A tryptophan on a loop marks the binding site of this DUF2171 domain-containing protein from Haloprofundus. The site also includes hydrophobic strand residues and two acidic loops, and the binder is a nanobody.

Target sequence: MASQLSEDDVDKPVYDDDGNEVGTVDEVTDEGFYLRFGEGVQVTWSGADEERYPIGSGSVADVTADRVTLEGDFEG

Starting nanobody: QVQLVETGGGLVQPGGSLRLSCTASGFAFSKSYMNWVRQAPGKGLEWLSGINKNGSTTYYADSVKGRFTISRDNAKNTLYLQMNSLQPDDTAVYFCAKSLLVQDRSGRTVNIITKWGQGTQVTVSS

Computed backbone of the complex, before any changes:
Amino acid sequence: MASQLSEDDVDKPVYDDDGNEVGTVDEVTDEGFYLRFGEGVQVTWSGADEERYPIGSGSVADVTADRVTLEGDFEG
Amino acid sequence: QVQLVETGGGLVQPGGSLRLSCTASGFAFSKSYMNWVRQAPGKGLEWLSGINKNGSTTYYADSVKGRFTISRDNAKNTLYLQMNSLQPDDTAVYFCAKSLLVQDRSGRTVNIITKWGQGTQVTVSS
């Protein structure tokens, strides 16, 4: 399975689709992971002011030894 | 690399209007959600408005709805905010911001701001 995360990926830096660091992997789950937000990262349209957020595996574009990259092509 | 540069701020009298511009470079502007956010003196960040990739859907905070209009020109890599009926409470630094739409594990869409401009000062005073 492409873009699969494991417990070995905890603390790995996470990037958006244009190379901006957005945070780190806080916890891996069966359906994705919890993203811990980096400095200056803000969630809007959500009902919560949270330090981390559960990202679905469908939003993970790539996982390498050095980083996780998010897929940013979803329509709202 | 990713760069957002805001212009068009300044001093305006109450009731006046300003149009802010944000020029983007270093990323696929036409593939990105864009936002305006402001920070008043001594206050936290306040999200004001967002716009989808092609400009067909716009979103506004209640505090600016009806007075501010977000738009974009993808051919020019430029985001705009038309601000009308300005009042002293609108005094702030205004930031252009790139965001990424992702889905959580339940399929709910979330808007994550990932890059900010340097900001442009808007002062509303007589």
């Amino acid at each position: 399975m492409a873009s699969q995360l494991s417990e070995d990926d905890v603390d790995k830096p996470v990037y958006d689709d244009d190379g901006n660091e957005v945070g780190t992997v806080d916890e891996v789950t069966d359906e994705g992971f919890y993203l811990r937000f980096g400095e200056g990262v803000q969630v809007t349209w959500s009902g919560a002011d949270e330090e981390r957020y559960p990202i679905g595996s469908g939003s993970v574009a790539d996982v390498t030894a050095d980083r996780v990259t998010l897929e940013g092509d979803f329509e709202g | 690399q990713v760069q957002l540069v805001e212009t068009g701020g300044g001093l305006v009298q109450p009731g006046g209007s300003l149009r802010l511009s944000c020029t983007a470079s270093g990323f696929a502007f036409s593939k990105s959600y864009m936002n305006w956010v402001r920070q008043a003196p001594g206050k936290g960040l306040e999200w004001l408005s967002g716009i989808n990739k092609n400009g067909s859907t716009t979103y506004y905070a209640d505090s600016v709805k009806g007075r501010f209009t977000i738009s974009r020109d993808n051919a020019k890599n430029t985001l705009y905010l038309q601000m009308n009926s300005l009042q002293p409470d609108d005094t702030a630094v205004y930031f252009c911001a790139k965001s990424l739409l992702v889905q959580d594990r339940s399929g709910r869409t979330v808007n994550i701001i990932t890059k900010w401009g340097q900001g442009t000062q808007v002062t509303v005073s007589s």

None of these nanobodies has been made or assayed, so every structure and outcome is a prediction. Numbering runs sequentially along each chain and follows no antibody scheme.

At the start, the nanobody's CDR3 loop supplies most contacts, pairing its backbone with target Q42, T44 and G56, while framework W47 rests against the target's tryptophan, W45. Each mutant is built from and compared with the parent, the best design so far. All replacements are in the nanobody.

What follows from K to P at position 31 and L to F at position 101?

Result: Predicted binding is improved, and this mutant becomes the parent. Position 31, in CDR1, has no steady target contact either way. In CDR3, F101 keeps the leucine's contact with target F74 but loses target W45. The contacts do not explain the gain.

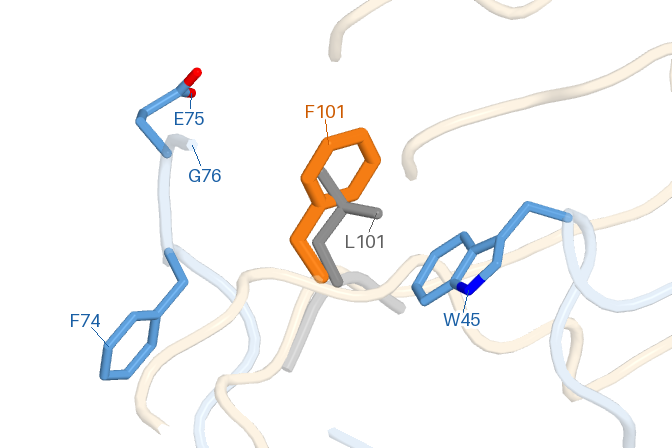
L to F at position 101, with the old side chain gray, the new one orange, and target residues including W45 and F74 blue. These views use one predicted model apiece and draw its polar contacts as dashes; the text goes by what most predictions agree on, which may be fewer bonds.

How does the parent respond to S to D at position 32 and K to G at position 98?

Result: The pair is predicted to impair binding severely. In the parent, S32 hydrogen-bonds to target D18, and K98 forms salt bridges with target D16, D17 and D18. The mutant cannot be placed reliably, but removing a positive charge and adding a negative one plausibly suits this acidic loop poorly.

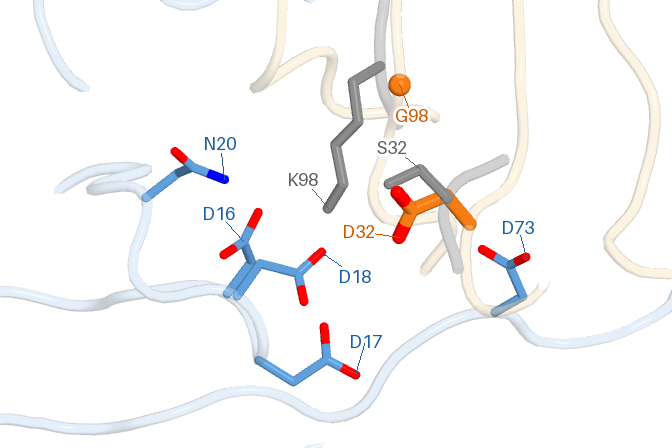
K to G at position 98 and S to D at position 32, near target D16, D17 and D18.

What about L to S at position 100 with K to Y at position 115, both in CDR3?

Result: Predicted binding is greatly reduced, and no trustworthy complex emerges. L100 lies against target D16, L70 and G72, whereas K115 only grazes target N20. Lost leucine packing is the likelier cause, though the two replacements are not separated.

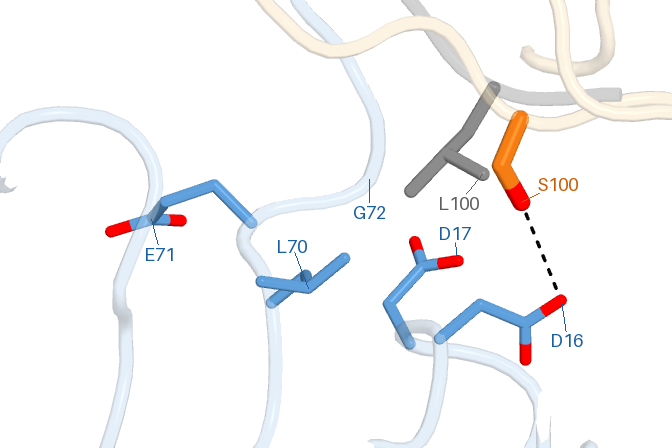
L to S at position 100, with target D16, L70 and G72.

How do S to G at position 32 and Q to F at position 103 fare?

Result: This mutant underperforms in silico. Glycine gives up the hydrogen bond to target D18, and binder K98 loses its salt bridge to target D16. F103 preserves the backbone bonds to target G56 and S59 but loses the glutamine's contact with target F74. Either replacement could be responsible.

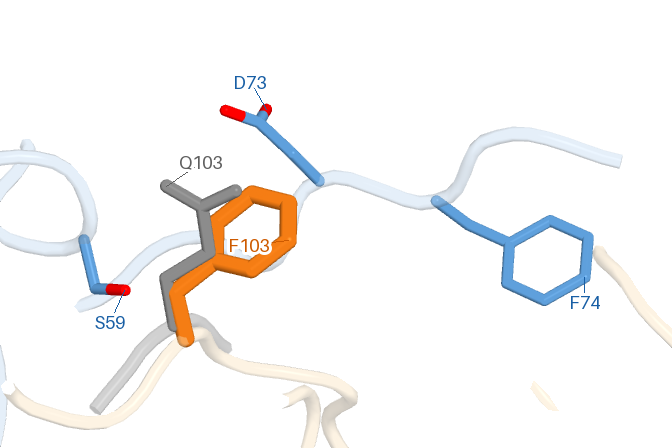
Q to F at position 103, beside target S59, D73 and F74.

What is the effect of F to M at position 27 and R to K at position 105?

Result: Predicted binding is essentially unchanged, and the parent stays. CDR1 loses only a marginal contact with target D18. In CDR3, lysine reproduces the arginine's hydrogen bond to target Y34 and its backbone bond and packing with target P54, which may explain the tolerance.

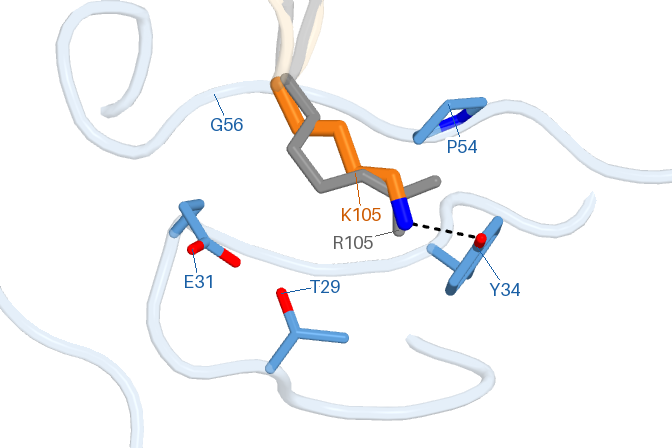
R to K at position 105, with target Y34 and P54.

What happens with F to L at position 101, R to F at position 105 and T to P at position 109?

Result: Together they are predicted to improve binding, and all are carried forward. L101 still meets target F74. F105 trades hydrogen bonds for broad packing that includes target T29, Y34, P54 and I55. P109 drops a contact with target G76 but might stiffen CDR3. No single replacement can take the credit.

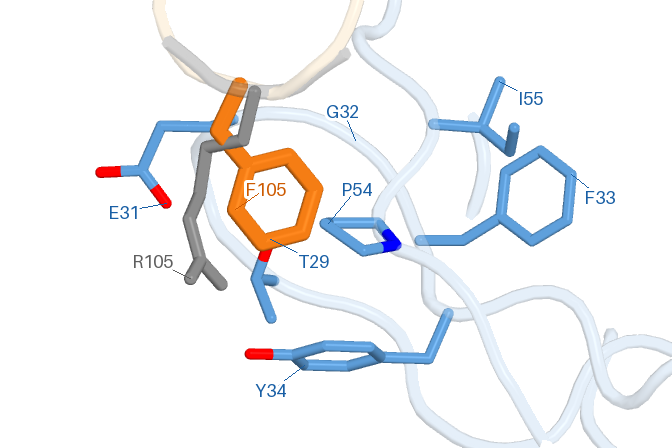
R to F at position 105, among target T29, E31, Y34, P54 and I55.

Where do F to R at position 105 and T to H at position 114 lead?

Result: The mutant outperforms the parent in silico and replaces it. R105 packs less widely but regains the hydrogen bond to target Y34. In CDR3, H114 retains the threonine's hydrogen bond to target D16 and contact with V22, and also reaches target N20. Binder W47 and Y59 pick up target W45, so the benefit may be spread across the interface.

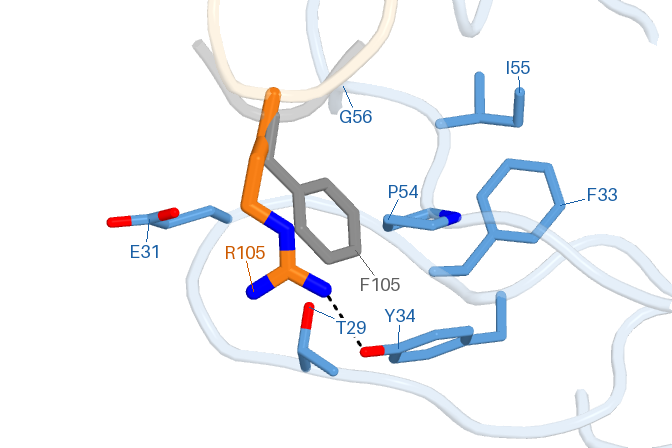
F to R at position 105, with target E31, Y34 and P54.

What comes of L to M at position 101 and N to L at position 111?

Result: The combination is predicted to be very harmful. M101 shifts from target W45 to G72 and F74. In CDR3, L111 keeps the backbone pairing with target T44 but loses the asparagine's side-chain hydrogen bond to it, along with contact to target W45. A looser hold on these two target residues is a reasonable explanation.

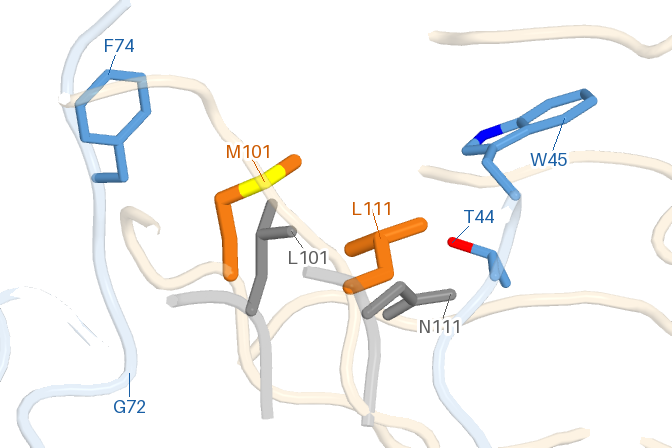
N to L at position 111 and L to M at position 101, with target T44, W45, G72 and F74.

How do K to R at position 53 and I to H at position 112 compare with the parent?

Result: Predicted binding is sharply reduced, with no dependable bound structure. In the parent, K53 of CDR2 forms a salt bridge with target D73, and I112 of CDR3 sits against target V22 and F37. Arginine preserves the charge, so suspicion falls on the polar histidine in a hydrophobic spot.

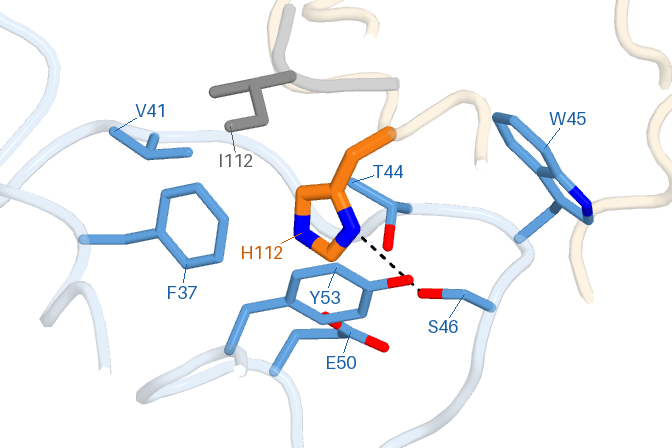
I to H at position 112, with target F37, V41 and W45.

What do L to T at position 100 and D to R at position 104 do?

Result: They are predicted to impair binding heavily, and the mutant's placement is uncertain. The parent's L100 contacts target D16, V22 and L70, while D104 hydrogen-bonds to target Y53 and rests on it. Either the shorter side chain or the reversed charge could unsettle CDR3.

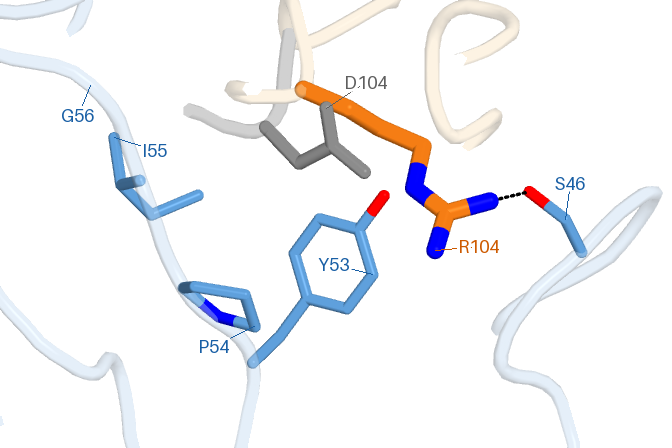
D to R at position 104, near target Y53 and P54.

What is expected from F to N at position 27 and H to L at position 114?

Result: This mutant underperforms badly in silico. Position 27 has no steady target contact before or after. L114 still touches target V22 but cannot make the histidine's hydrogen bond to target D16, suggesting that this aspartate needs a polar partner.

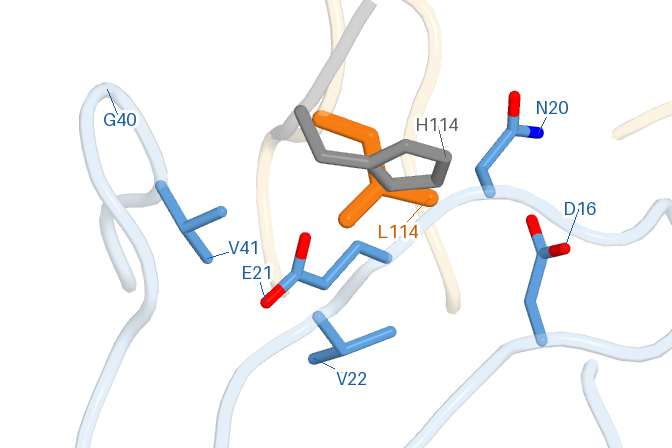
H to L at position 114, with target D16, N20, V22 and V41.

How about R to Q at position 105 with I to L at position 112?

Result: Predicted binding is much reduced. Q105 loses the hydrogen bond to target Y34 but gains others, including one to target T29. L112 keeps target F37 while exchanging V22 for L35 and V41, and binder V102 loses target I55 and L70. Altered branching may disturb the hydrophobic fit, although the contacts leave the cause open.

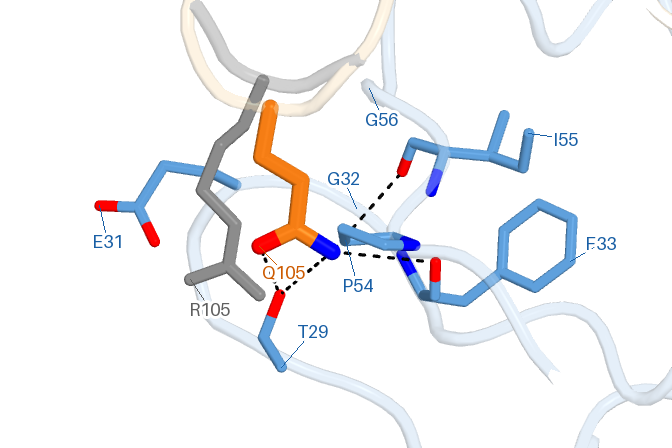
R to Q at position 105, with target T29, E31, F33, P54 and I55.

What does I to R at position 112 do alone?

Result: It is predicted to be highly harmful, and no convincing bound arrangement is found. The isoleucine's partners, target V22 and F37, are nonpolar and probably cannot accommodate a long, charged side chain. Here the effect belongs to one replacement.

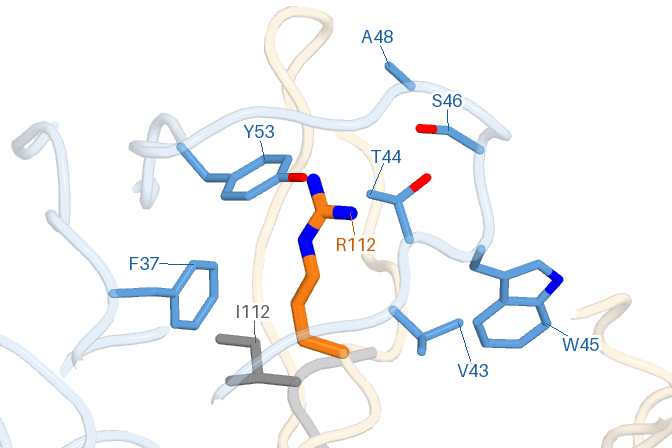
I to R at position 112, near target F37, V43 and Y53.

What follows from T to V at position 57, K to R at position 98 and D to K at position 104?

Result: The set is predicted to impair binding greatly, leaving no reliable complex to inspect. T57, in CDR2, has no steady target contact, K98 pairs with target D16 and D18, and D104 bonds to target Y53. This is the second mutant to suffer with a positive residue at 104, though neither isolates it.

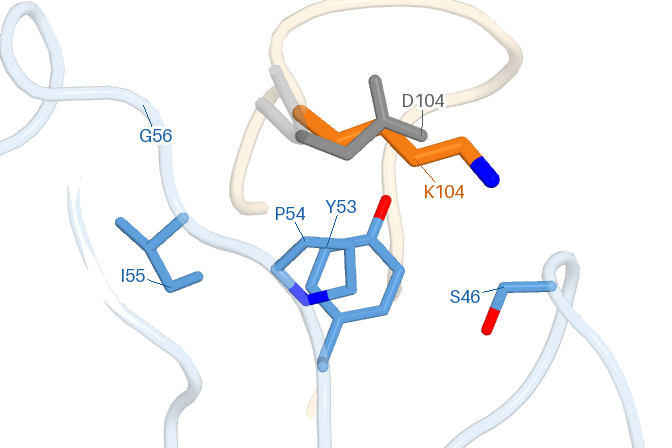
D to K at position 104, with target S46, Y53 and P54.

How does a mutant with Y to L at position 33, L to Y at position 101 and D to L at position 104 behave?

Result: It underperforms by a wide margin in silico. L33 and Y101 both settle against target D73 and F74. However, L104 cannot hydrogen-bond to target Y53, and binder P109 loses its packing with target W45 and backbone bond with S46. The added packing apparently fails to offset these losses.

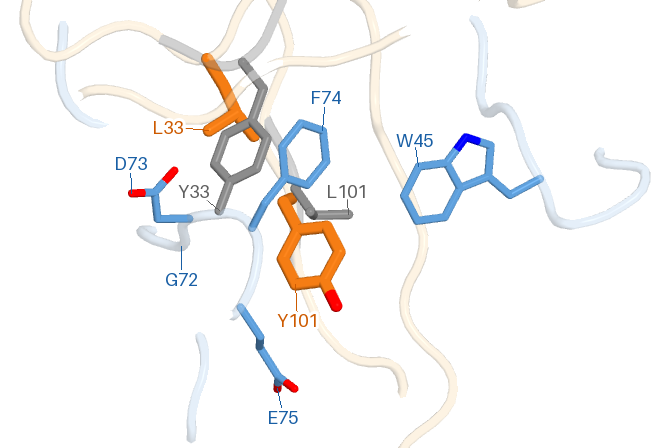
L to Y at position 101 and Y to L at position 33, with target W45, D73 and F74.

What about Y to F at position 33 by itself?

Result: The replacement is predicted to be helpful and joins the parent. The CDR1 tyrosine only brushes the target loop from G72 to E75, whereas phenylalanine rests against target W45. Binder N52 also gains contact with target E75. Removing the hydroxyl probably lets the ring take up a better position beside the tryptophan.

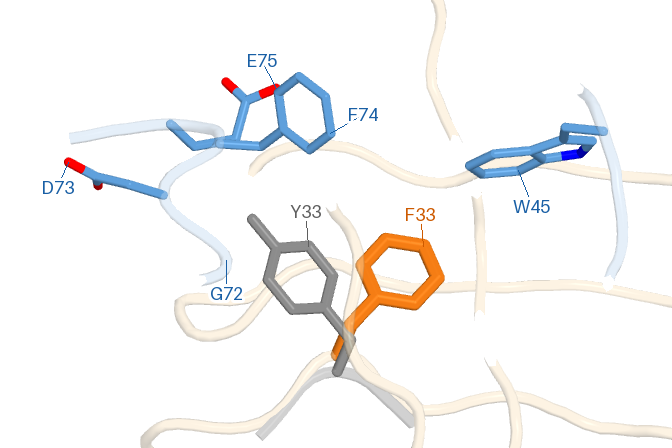
Y to F at position 33, with target W45 and G72 through E75.

How do K to N at position 98 and I to F at position 112 affect the parent?

Result: The pair is predicted to be very harmful. N98 has no steady target contact, so the lysine's salt bridges to target D16 and D18 disappear. F112 keeps target V22 and F37 and adds L35, V41, V43 and I55, while binder V110 loses target I55. The missing charge, crowding by the larger ring, or both could account for the decline.

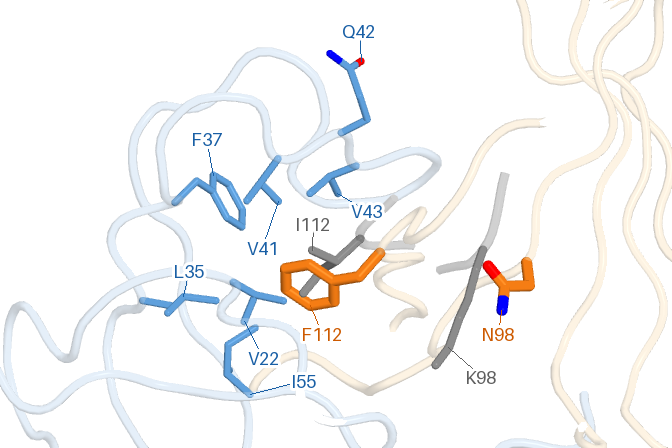
I to F at position 112 and K to N at position 98, with target V22, L35, F37, V43 and I55.

What happens with P to K at position 31 and N to R at position 52?

Result: Predicted binding is improved, and both replacements are kept. In CDR2, R52 exchanges the asparagine's contact with target E75 for a salt bridge to D73 and packing against D73 and F74. K31 only skims target D73, while binder F27 and A28 gain contacts with target D18. Positive charge plausibly suits this acidic surface, but the two contributions are not separated.

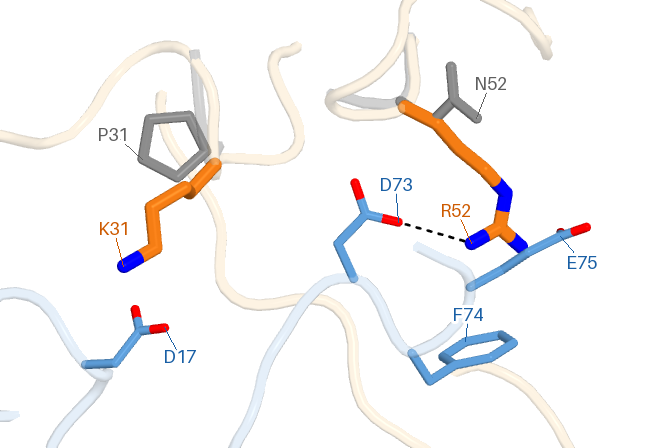
N to R at position 52 and P to K at position 31, with target D73, F74 and E75.

This last mutant is the best overall. It far outperforms the starting nanobody in silico, and its interface is modelled with confidence. Its net replacements are Y to F at position 33, N to R at position 52, T to P at position 109 and T to H at position 114.

Final nanobody: QVQLVETGGGLVQPGGSLRLSCTASGFAFSKSFMNWVRQAPGKGLEWLSGIRKNGSTTYYADSVKGRFTISRDNAKNTLYLQMNSLQPDDTAVYFCAKSLLVQDRSGRPVNIIHKWGQGTQVTVSS

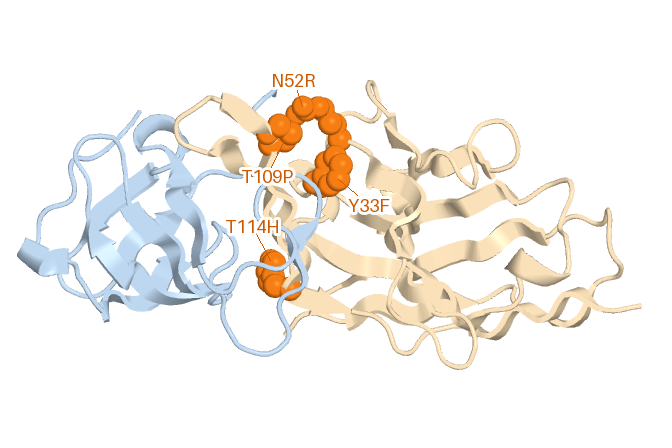
The whole final complex, with the target pale blue, the nanobody pale orange, and the side chains that differ from the start as orange spheres.

For this target, the predictions favor a CDR3 that pairs its backbone with target Q42, T44, S46 and G56 and offers well-fitted hydrophobic side chains: leucine at 100 against target V22 and L70, and isoleucine at 112 against target F37. Around these, they favor hydrogen bonds from D104 to target Y53, N111 to target T44 and H114 to target D16. Phenylalanine at 33 suits target W45, and positive residues face the acidic loops, with K98 at target D16 and D18, and R52 at target D73. Positions 101 and 105 appear more tolerant.

The clearest thing to avoid is arginine at 112. Mutants with several replacements also argue, less directly, against other substitutes for that isoleucine, small polar residues at 100, positive charge at 104, loss of the lysine at 98, and leucine in place of the hydrogen-bonding side chains at 104, 111 and 114.